Engineer: The target is a ribosomal protein from Ecdysozoa, possibly just one domain of it, and the site poses a mixed chemical problem. Greasy side chains and proline rings lie among lysines and an arginine, so a binder has to cover nonpolar surface while accommodating positive charge.

The target sequence is: MKVCVLGDQQHCDEANTCGIPCMNADDLKKLNKNKKLIKKLAKGYDAFLASEALIKQIPRILGPGLNKAGKFPSVVSHSESLAAKVEEIRSTIKFQMKKVSAYRIIRH

The starting design, a 70-residue minibinder, is: MSEEARRELQRKEVEEFMDAAIKAAKSEEARRELRRAKRRMLEAVRNGISKLELEYMLESVREILAEDAQ

Predicted starting complex, target first:
């Protein structure tokens, strides 16, 4: 399960320390709203986290591509541990996958 | 106001906003995307979404409509 941080400088520094992939506002702007690149970004990760400082800017920088992929970023503040937030998201997705698998077994 | 009442108010506001956005869309592709977004937003509200996350979702819907208008 892969998580990408869309972060301000503090969150990107924290992500690098933890080995978590991250992109800052300049990295996102380099995509230049290119639909193919933004679709590739959305497909490359299972979930996104966004710094509280950036979350209002990201839709204007990226356009609707993350929304269309159904991969809205969750917000993270500087009062939260980035690593703990990532693990929370990983645990939530793993639980949902188990529910889907159990549902399919019951139907068969 | 209880947390359940607050979430219900958010749900009604999201539903009204998204229904208006779907009506405003000019293409069937945009309406399809907006119906998918509506389902995701309502699920997020049921699960407890922050104000900032809701604002992100609303702004991204406006970007769908802006793209549709081009």
């Amino acid at each position: 399960m892969k998580v990408c941080v869309l972060g301000d400088q503090q969150h990107c520094d924290e992500a690098n320390t933890c080995g978590i992939p991250c992109m800052n506002a300049d990295d996102l702007k380099k995509l230049n709203k290119n639909k193919k690149l933004i679709k590739k970004l959305a497909k490359g990760y299972d979930a996104f986290l966004a710094s509280e400082a950036l979350i209002k800017q990201i839709p204007r920088i990226l356009g609707p591509g993350l929304n269309k992929a159904g991969k809205f970023p969750s917000v993270v503040s500087h009062s939260e541990s980035l690593a703990a937030k990532v693990e929370e998201i990983r645990s939530t997705i793993k639980f949902q996958m188990k529910k889907v698998s159990a549902y399919r077994i019951i139907r068969h | 106001m209880s947390e359940e009442a607050r979430r219900e108010l958010q749900r009604k506001e999201v539903e009204e906003f998204m229904d208006a956005a779907i009506k405003a869309a000019k293409s069937e592709e945009a309406r399809r995307e907006l119906r998918r977004a509506k389902r995701r937003m309502l699920e997020a509200v049921r699960n407890g979404i922050s104000k900032l996350e809701l604002e992100y979702m609303l702004e991204s819907v406006r970007e769908i409509l802006a793209e549709d208008a081009q």

How do they meet?

Analyst: All the structures and effects on binding here are model predictions, with no assay behind them. The binder's third helix lies across the target's I55, P59, P64 and F72, while its second helix reaches the target's N67 and K68. Each mutant is made from the working design, the best so far, and judged against it.

Engineer: What does E53→N do in the binder's third helix?

Analyst: The modelled interface deteriorates sharply. The binder's E53 rests against the target's strand residues S74 and V75 and hydrogen-bonds to the V75 backbone. With asparagine, the binder cannot be placed reliably. A shorter, uncharged side chain may be unable to keep that bond.

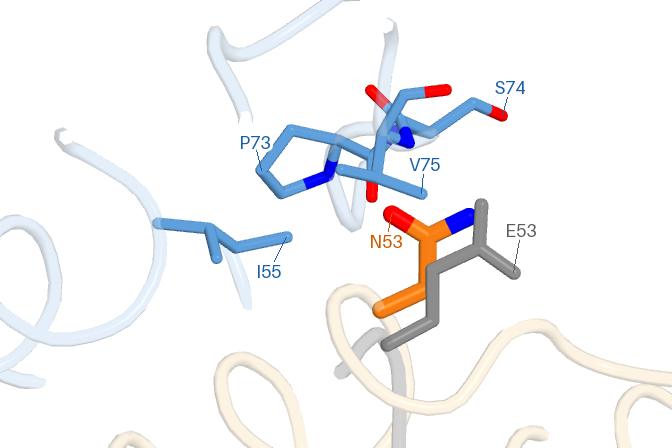
E53→N overlaid on the working design's pose near target S74 and V75, with the old side chain gray, the new one orange and target residues blue. Here and below, any dashes link polar atoms that lie close in one sampled model; a bond that most other predictions lack is treated as absent in the text.

Engineer: And E59→R, further along that helix?

Analyst: It brings a large deterioration in the modelled interface. The binder's E59 lies on the target's P59 and forms a salt bridge with its R60. The mutant's docking is uncertain, but it would plausibly set a long, positive side chain beside another arginine.

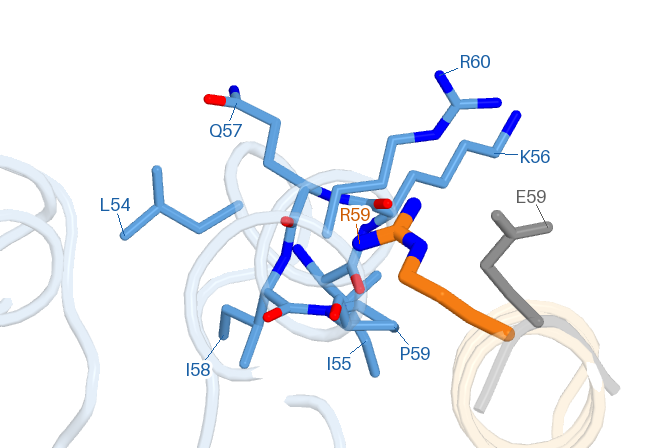
E59→R superimposed on the working design's pose, with target K56, P59 and R60.

Engineer: How does the binder fare with E53→I?

Analyst: The modelled interface deteriorates badly, and no dependable binding arrangement emerges. Isoleucine could in principle pack against the target's V75, but its side chain cannot hydrogen-bond to the backbone there. Nonpolar contact alone seems insufficient.

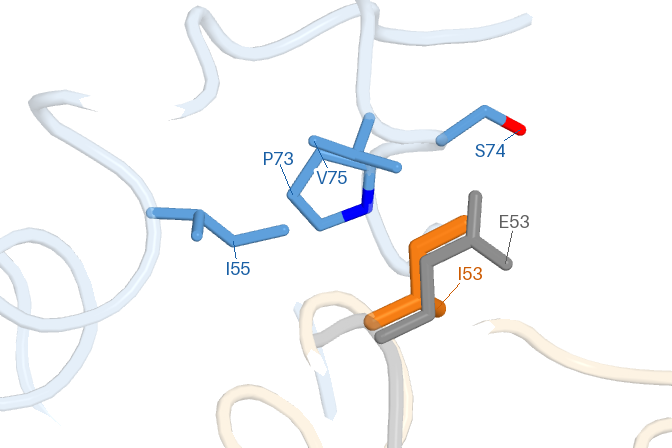
E53→I placed on the working design's pose beside target P73, S74 and V75.

Engineer: What about E33→K in the binder's second helix?

Analyst: Here the modelled interface plainly deteriorates. The binder's E33 sits against the target's K68, so the swap would bring two positive charges together. Repulsion is a reasonable guess, though the mutant's position is too uncertain to show it.

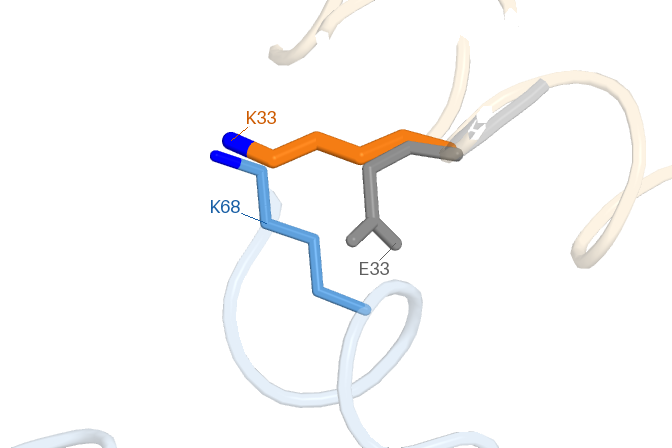
E33→K overlaid on the working design's pose next to target K68.

Engineer: Take Y56→R, in the binder's third helix.

Analyst: The modelled interface deteriorates clearly. The binder's Y56 fits among the target's I55, I58, P59, F72 and P73, a nonpolar patch suited to an aromatic ring. Arginine yields no trustworthy placement, perhaps because it trades that ring for a flexible chain with a charge that is costly to bury.

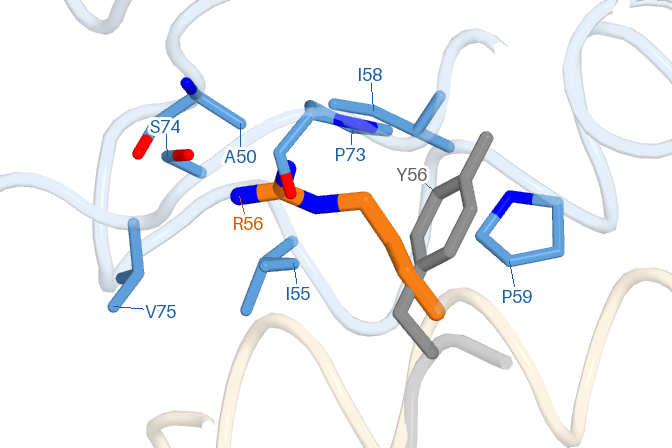
Y56→R set on the working design's pose among target I55, I58, P59 and P73.

Engineer: What happens with E59→Y on the binder?

Analyst: A steep deterioration of the modelled interface follows, leaving the docking unresolved. Tyrosine adds no positive charge near the target's R60, so repulsion cannot explain both failures at this position. What tyrosine and arginine share is greater bulk and the loss of the negative charge.

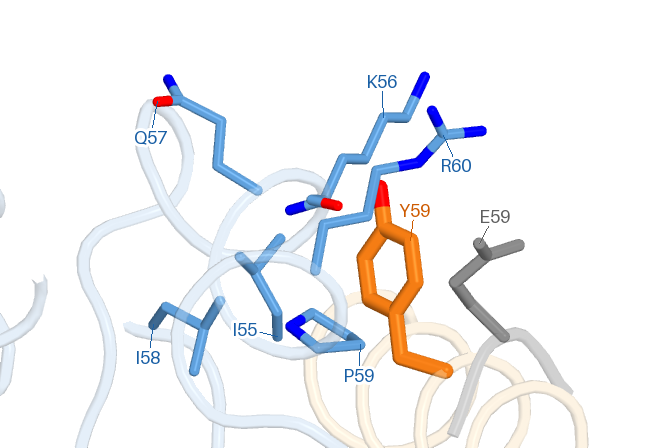
E59→Y superimposed on the working design's pose near target P59 and R60.

Engineer: And R40→E, in the binder's second helix?

Analyst: The modelled interface deteriorates heavily. The binder's R40 hydrogen-bonds to both the side chain and the backbone of the target's N67, and leans on its G70 and F72. The mutant finds no convincing fit. A carboxylate may be unwelcome near that loop's backbone carbonyls and aromatic ring, even on a lysine-rich target.

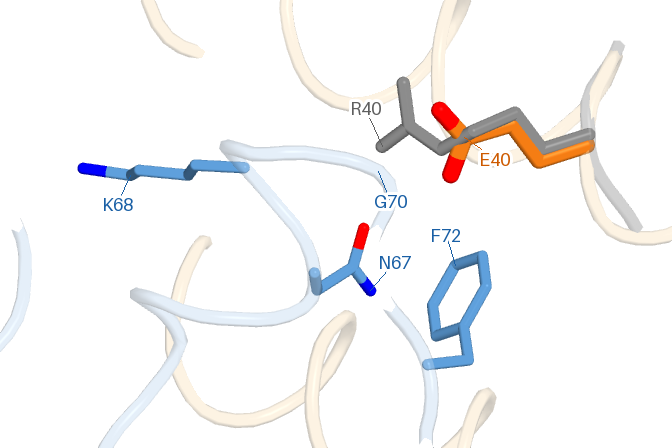
R40→E overlaid on the working design's pose, with target N67, K68, G70 and F72.

Engineer: Does V61→I in the binder's third helix matter?

Analyst: The modelled interface is essentially unchanged. Valine only grazes the target's N67, and isoleucine does the same, so the extra carbon apparently finds nothing to cover. The working design keeps valine.

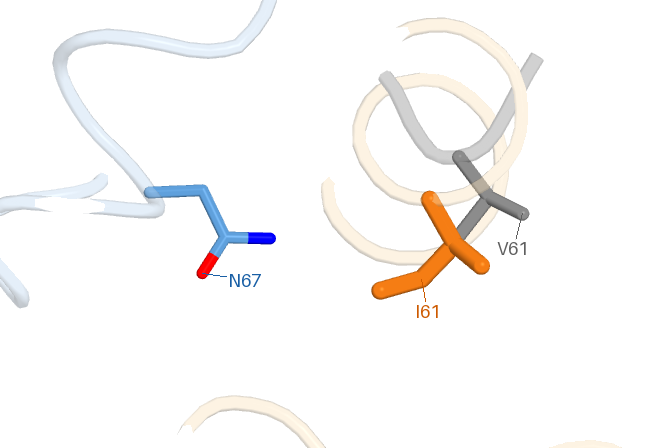
V61→I beside target N67.

Engineer: What comes of the binder swap E59→D?

Analyst: The modelled interface holds about level, and the swap is not kept. Aspartate still touches the target's P59, but the salt bridge to its R60 goes, as does one between the binder's E63 and the target's K33. The R60 bridge therefore looks dispensable. Modest size, negative charge or both may be what separates the tolerated residues from arginine and tyrosine.

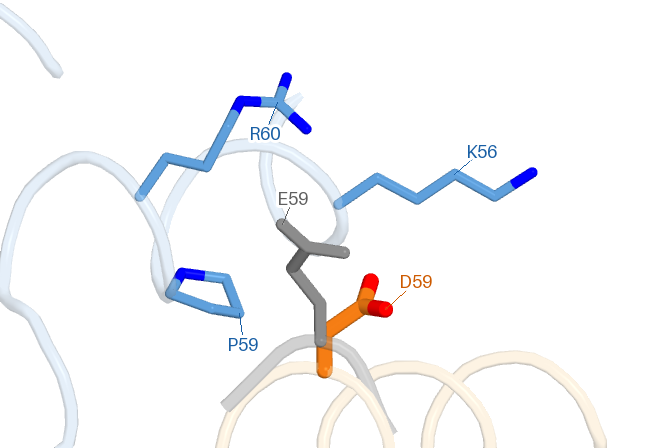
E59→D with target K56, P59 and R60.

Engineer: How about L52→Y, early in the binder's third helix?

Analyst: That makes the modelled interface deteriorate distinctly. The binder's L52 nestles against the target's E52 and I55, whereas the tyrosine mutant has no well-defined docking. The longer, rigid ring may not fit where a compact aliphatic group does.

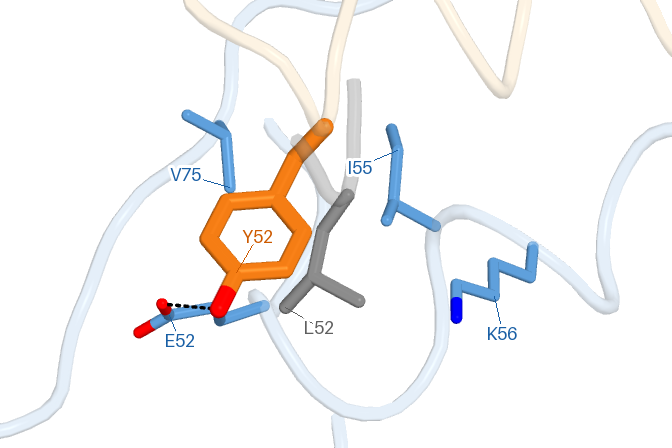
L52→Y near target E52, I55, K56 and V75.

Engineer: What is the effect of A37→S in the binder's second helix?

Analyst: The modelled interface plainly improves. Alanine hardly reaches the target's N67, while serine hydrogen-bonds to it. The hydroxyl seems to give that amide a partner for very little added bulk. This mutant becomes the working design.

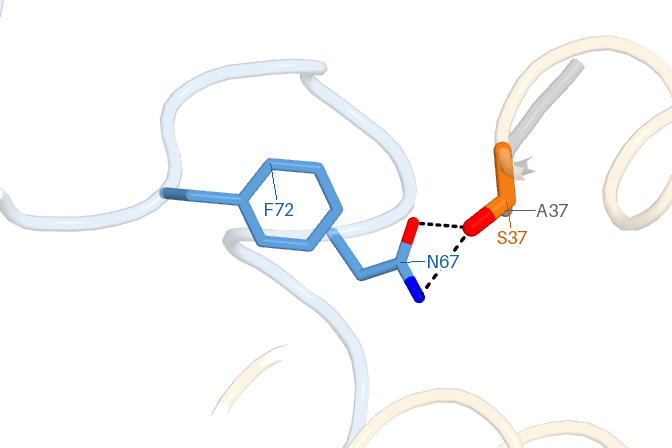
A37→S with target N67 and F72.

Engineer: And Y56→W on the binder?

Analyst: The modelled interface improves greatly, and the swap joins S37 in the working design. Tryptophan keeps tyrosine's contacts with the target's I55, I58, P59, F72 and P73, and extends to its L66 and N67. The larger ring system probably fills the patch more completely. Nearby, the binder's M41 settles onto the target's F72, and the binder's R40 exchanges its hydrogen bonds to the target's N67 for one to the K68 backbone.

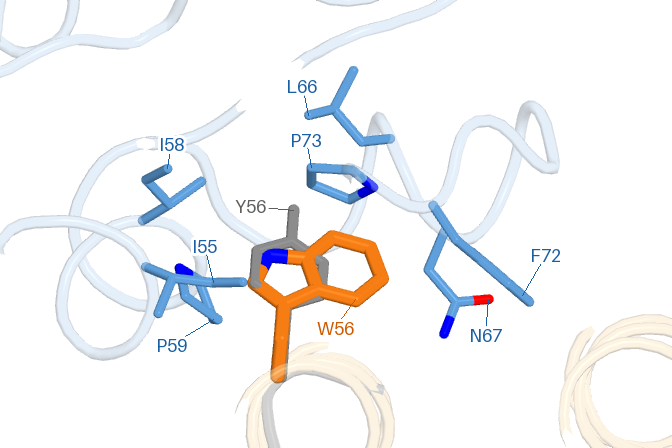
Y56→W among target I55, I58, P59, L66, N67, F72 and P73.

Engineer: What does I64→M do, late in the binder's third helix?

Analyst: It produces a large improvement in the modelled interface. Isoleucine rests on the target's P64; methionine keeps that contact and also reaches its N67. A longer, unbranched chain may follow this surface better, and it generally suits a helix. The binder's E33 also gains a salt bridge with the target's K68, which could contribute. M64 is carried forward.

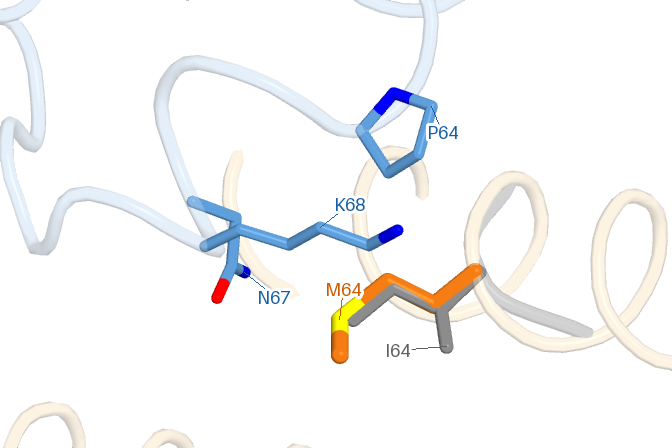
I64→M beside target P64, N67 and K68.

Engineer: What about M41→Q in the binder's second helix?

Analyst: There is no appreciable change in the modelled interface. Glutamine lies against the target's F72 as methionine does, suggesting that a chain of similar length serves even with a polar tip. The working design retains methionine.

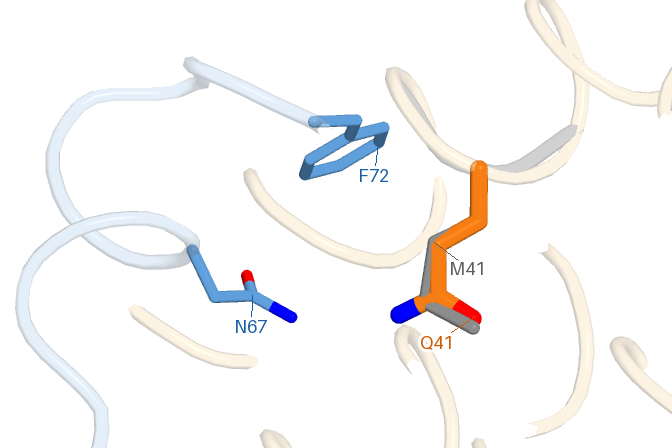
M41→Q near target N67 and F72.

Engineer: And its neighbour on the binder, with R40→N?

Analyst: The modelled interface stays much as it is, so arginine remains. By this stage the binder's R40 simply lies against the target's G70 and F72. Asparagine keeps only F72, which the binder's A44 now also touches, while the binder's S60 loses the target's P59 and its M64 loses the target's N67. Positive charge is apparently not required here. The trouble with glutamate may be its negative charge, although that swap belongs to an earlier design.

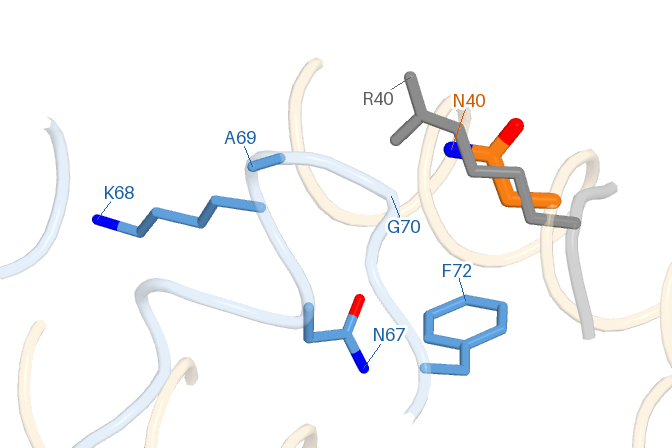
R40→N with target N67, G70 and F72.

Engineer: What if the binder now takes W56→Y?

Analyst: The modelled interface deteriorates substantially. Tyrosine holds the original nonpolar patch but falls short of the target's L66 and N67, and the binder's S60 slips off the target's P59. The binder's R40 regains its bond to the target's N67 backbone without making up the loss. Tryptophan's extra coverage evidently matters with M64 present too, so it stays.

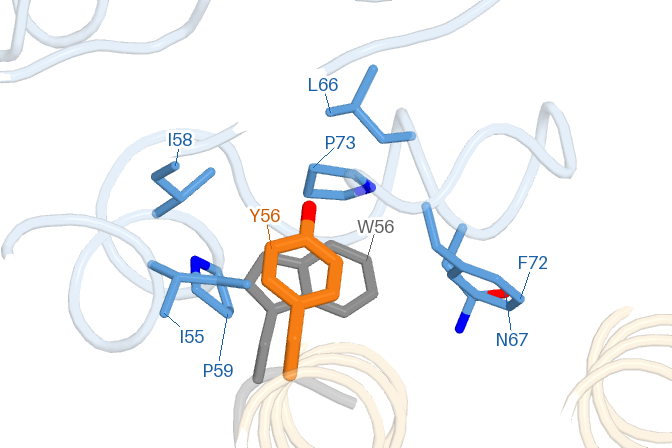
W56→Y among target I55, I58, P59, L66, N67, F72 and P73.

Engineer: How does E53→H go on the binder?

Analyst: The deterioration in the modelled interface is severe. Histidine keeps no stable contact with the target, giving up S74, V75 and the backbone hydrogen bond. The binder's E33 also loses its salt bridge to the target's K68, its M41 leaves the target's F72, and its L52 leaves the target's E52, although its R40 again bonds to the target's N67 backbone. With asparagine and isoleucine failing too, glutamate's reach and carboxylate probably anchor this end of the helix.

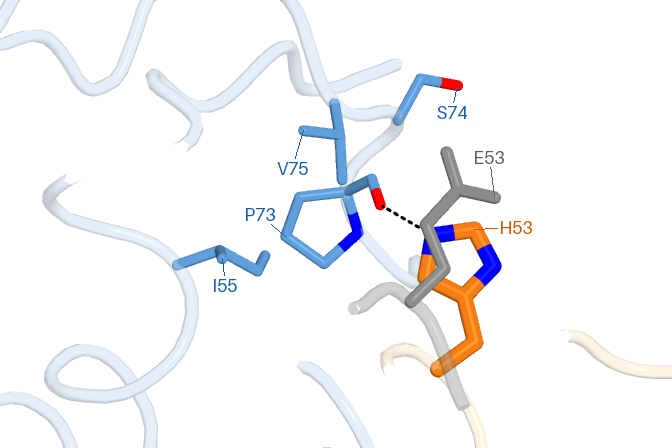
E53→H near target I55, P73, S74 and V75.

Engineer: Which design comes out best overall?

Analyst: The one carrying A37→S, Y56→W and I64→M. Its modelled interface improves greatly on the starting one and is predicted with confidence.

Its sequence is: MSEEARRELQRKEVEEFMDAAIKAAKSEEARRELRRSKRRMLEAVRNGISKLELEWMLESVREMLAEDAQ

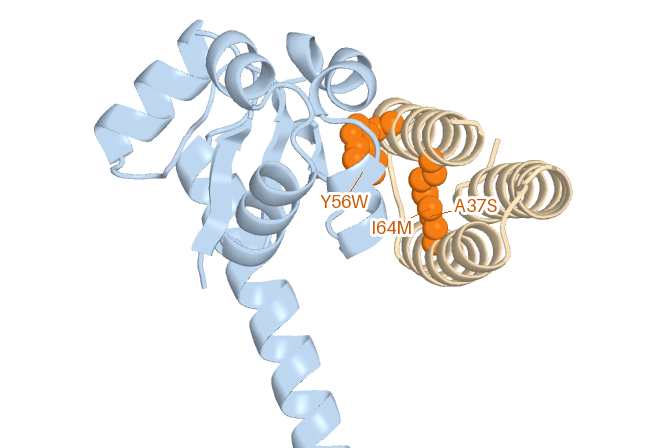
The final complex, with the target pale blue, the binder pale orange and side chains that differ from the start as orange spheres.

Engineer: So what does this target want from a binder?

Analyst: The predictions favor a large aromatic at binder position 56, tryptophan over tyrosine, covering the target's nonpolar patch around I55, P59, L66 and F72. They favor glutamate at 53 to bond with the target's V75 backbone, a flexible methionine at 64 across its P64 and N67, and a small hydroxyl at 37 to partner N67.

Around that core, they favor leucine at binder position 52 and acids at 33 and 59, facing the target's K68 and R60. The binder's E55, E63 and E67 also pair with target lysines, though no swap probes their worth. Binder positions 41 and 61 tolerate similarly sized replacements, and 40 accepts asparagine.

The changes to avoid in the binder, on these predictions, are positive charge at 33 or 56, arginine or tyrosine at 59, glutamate at 40, tyrosine at 52, and any loss of the glutamate at 53.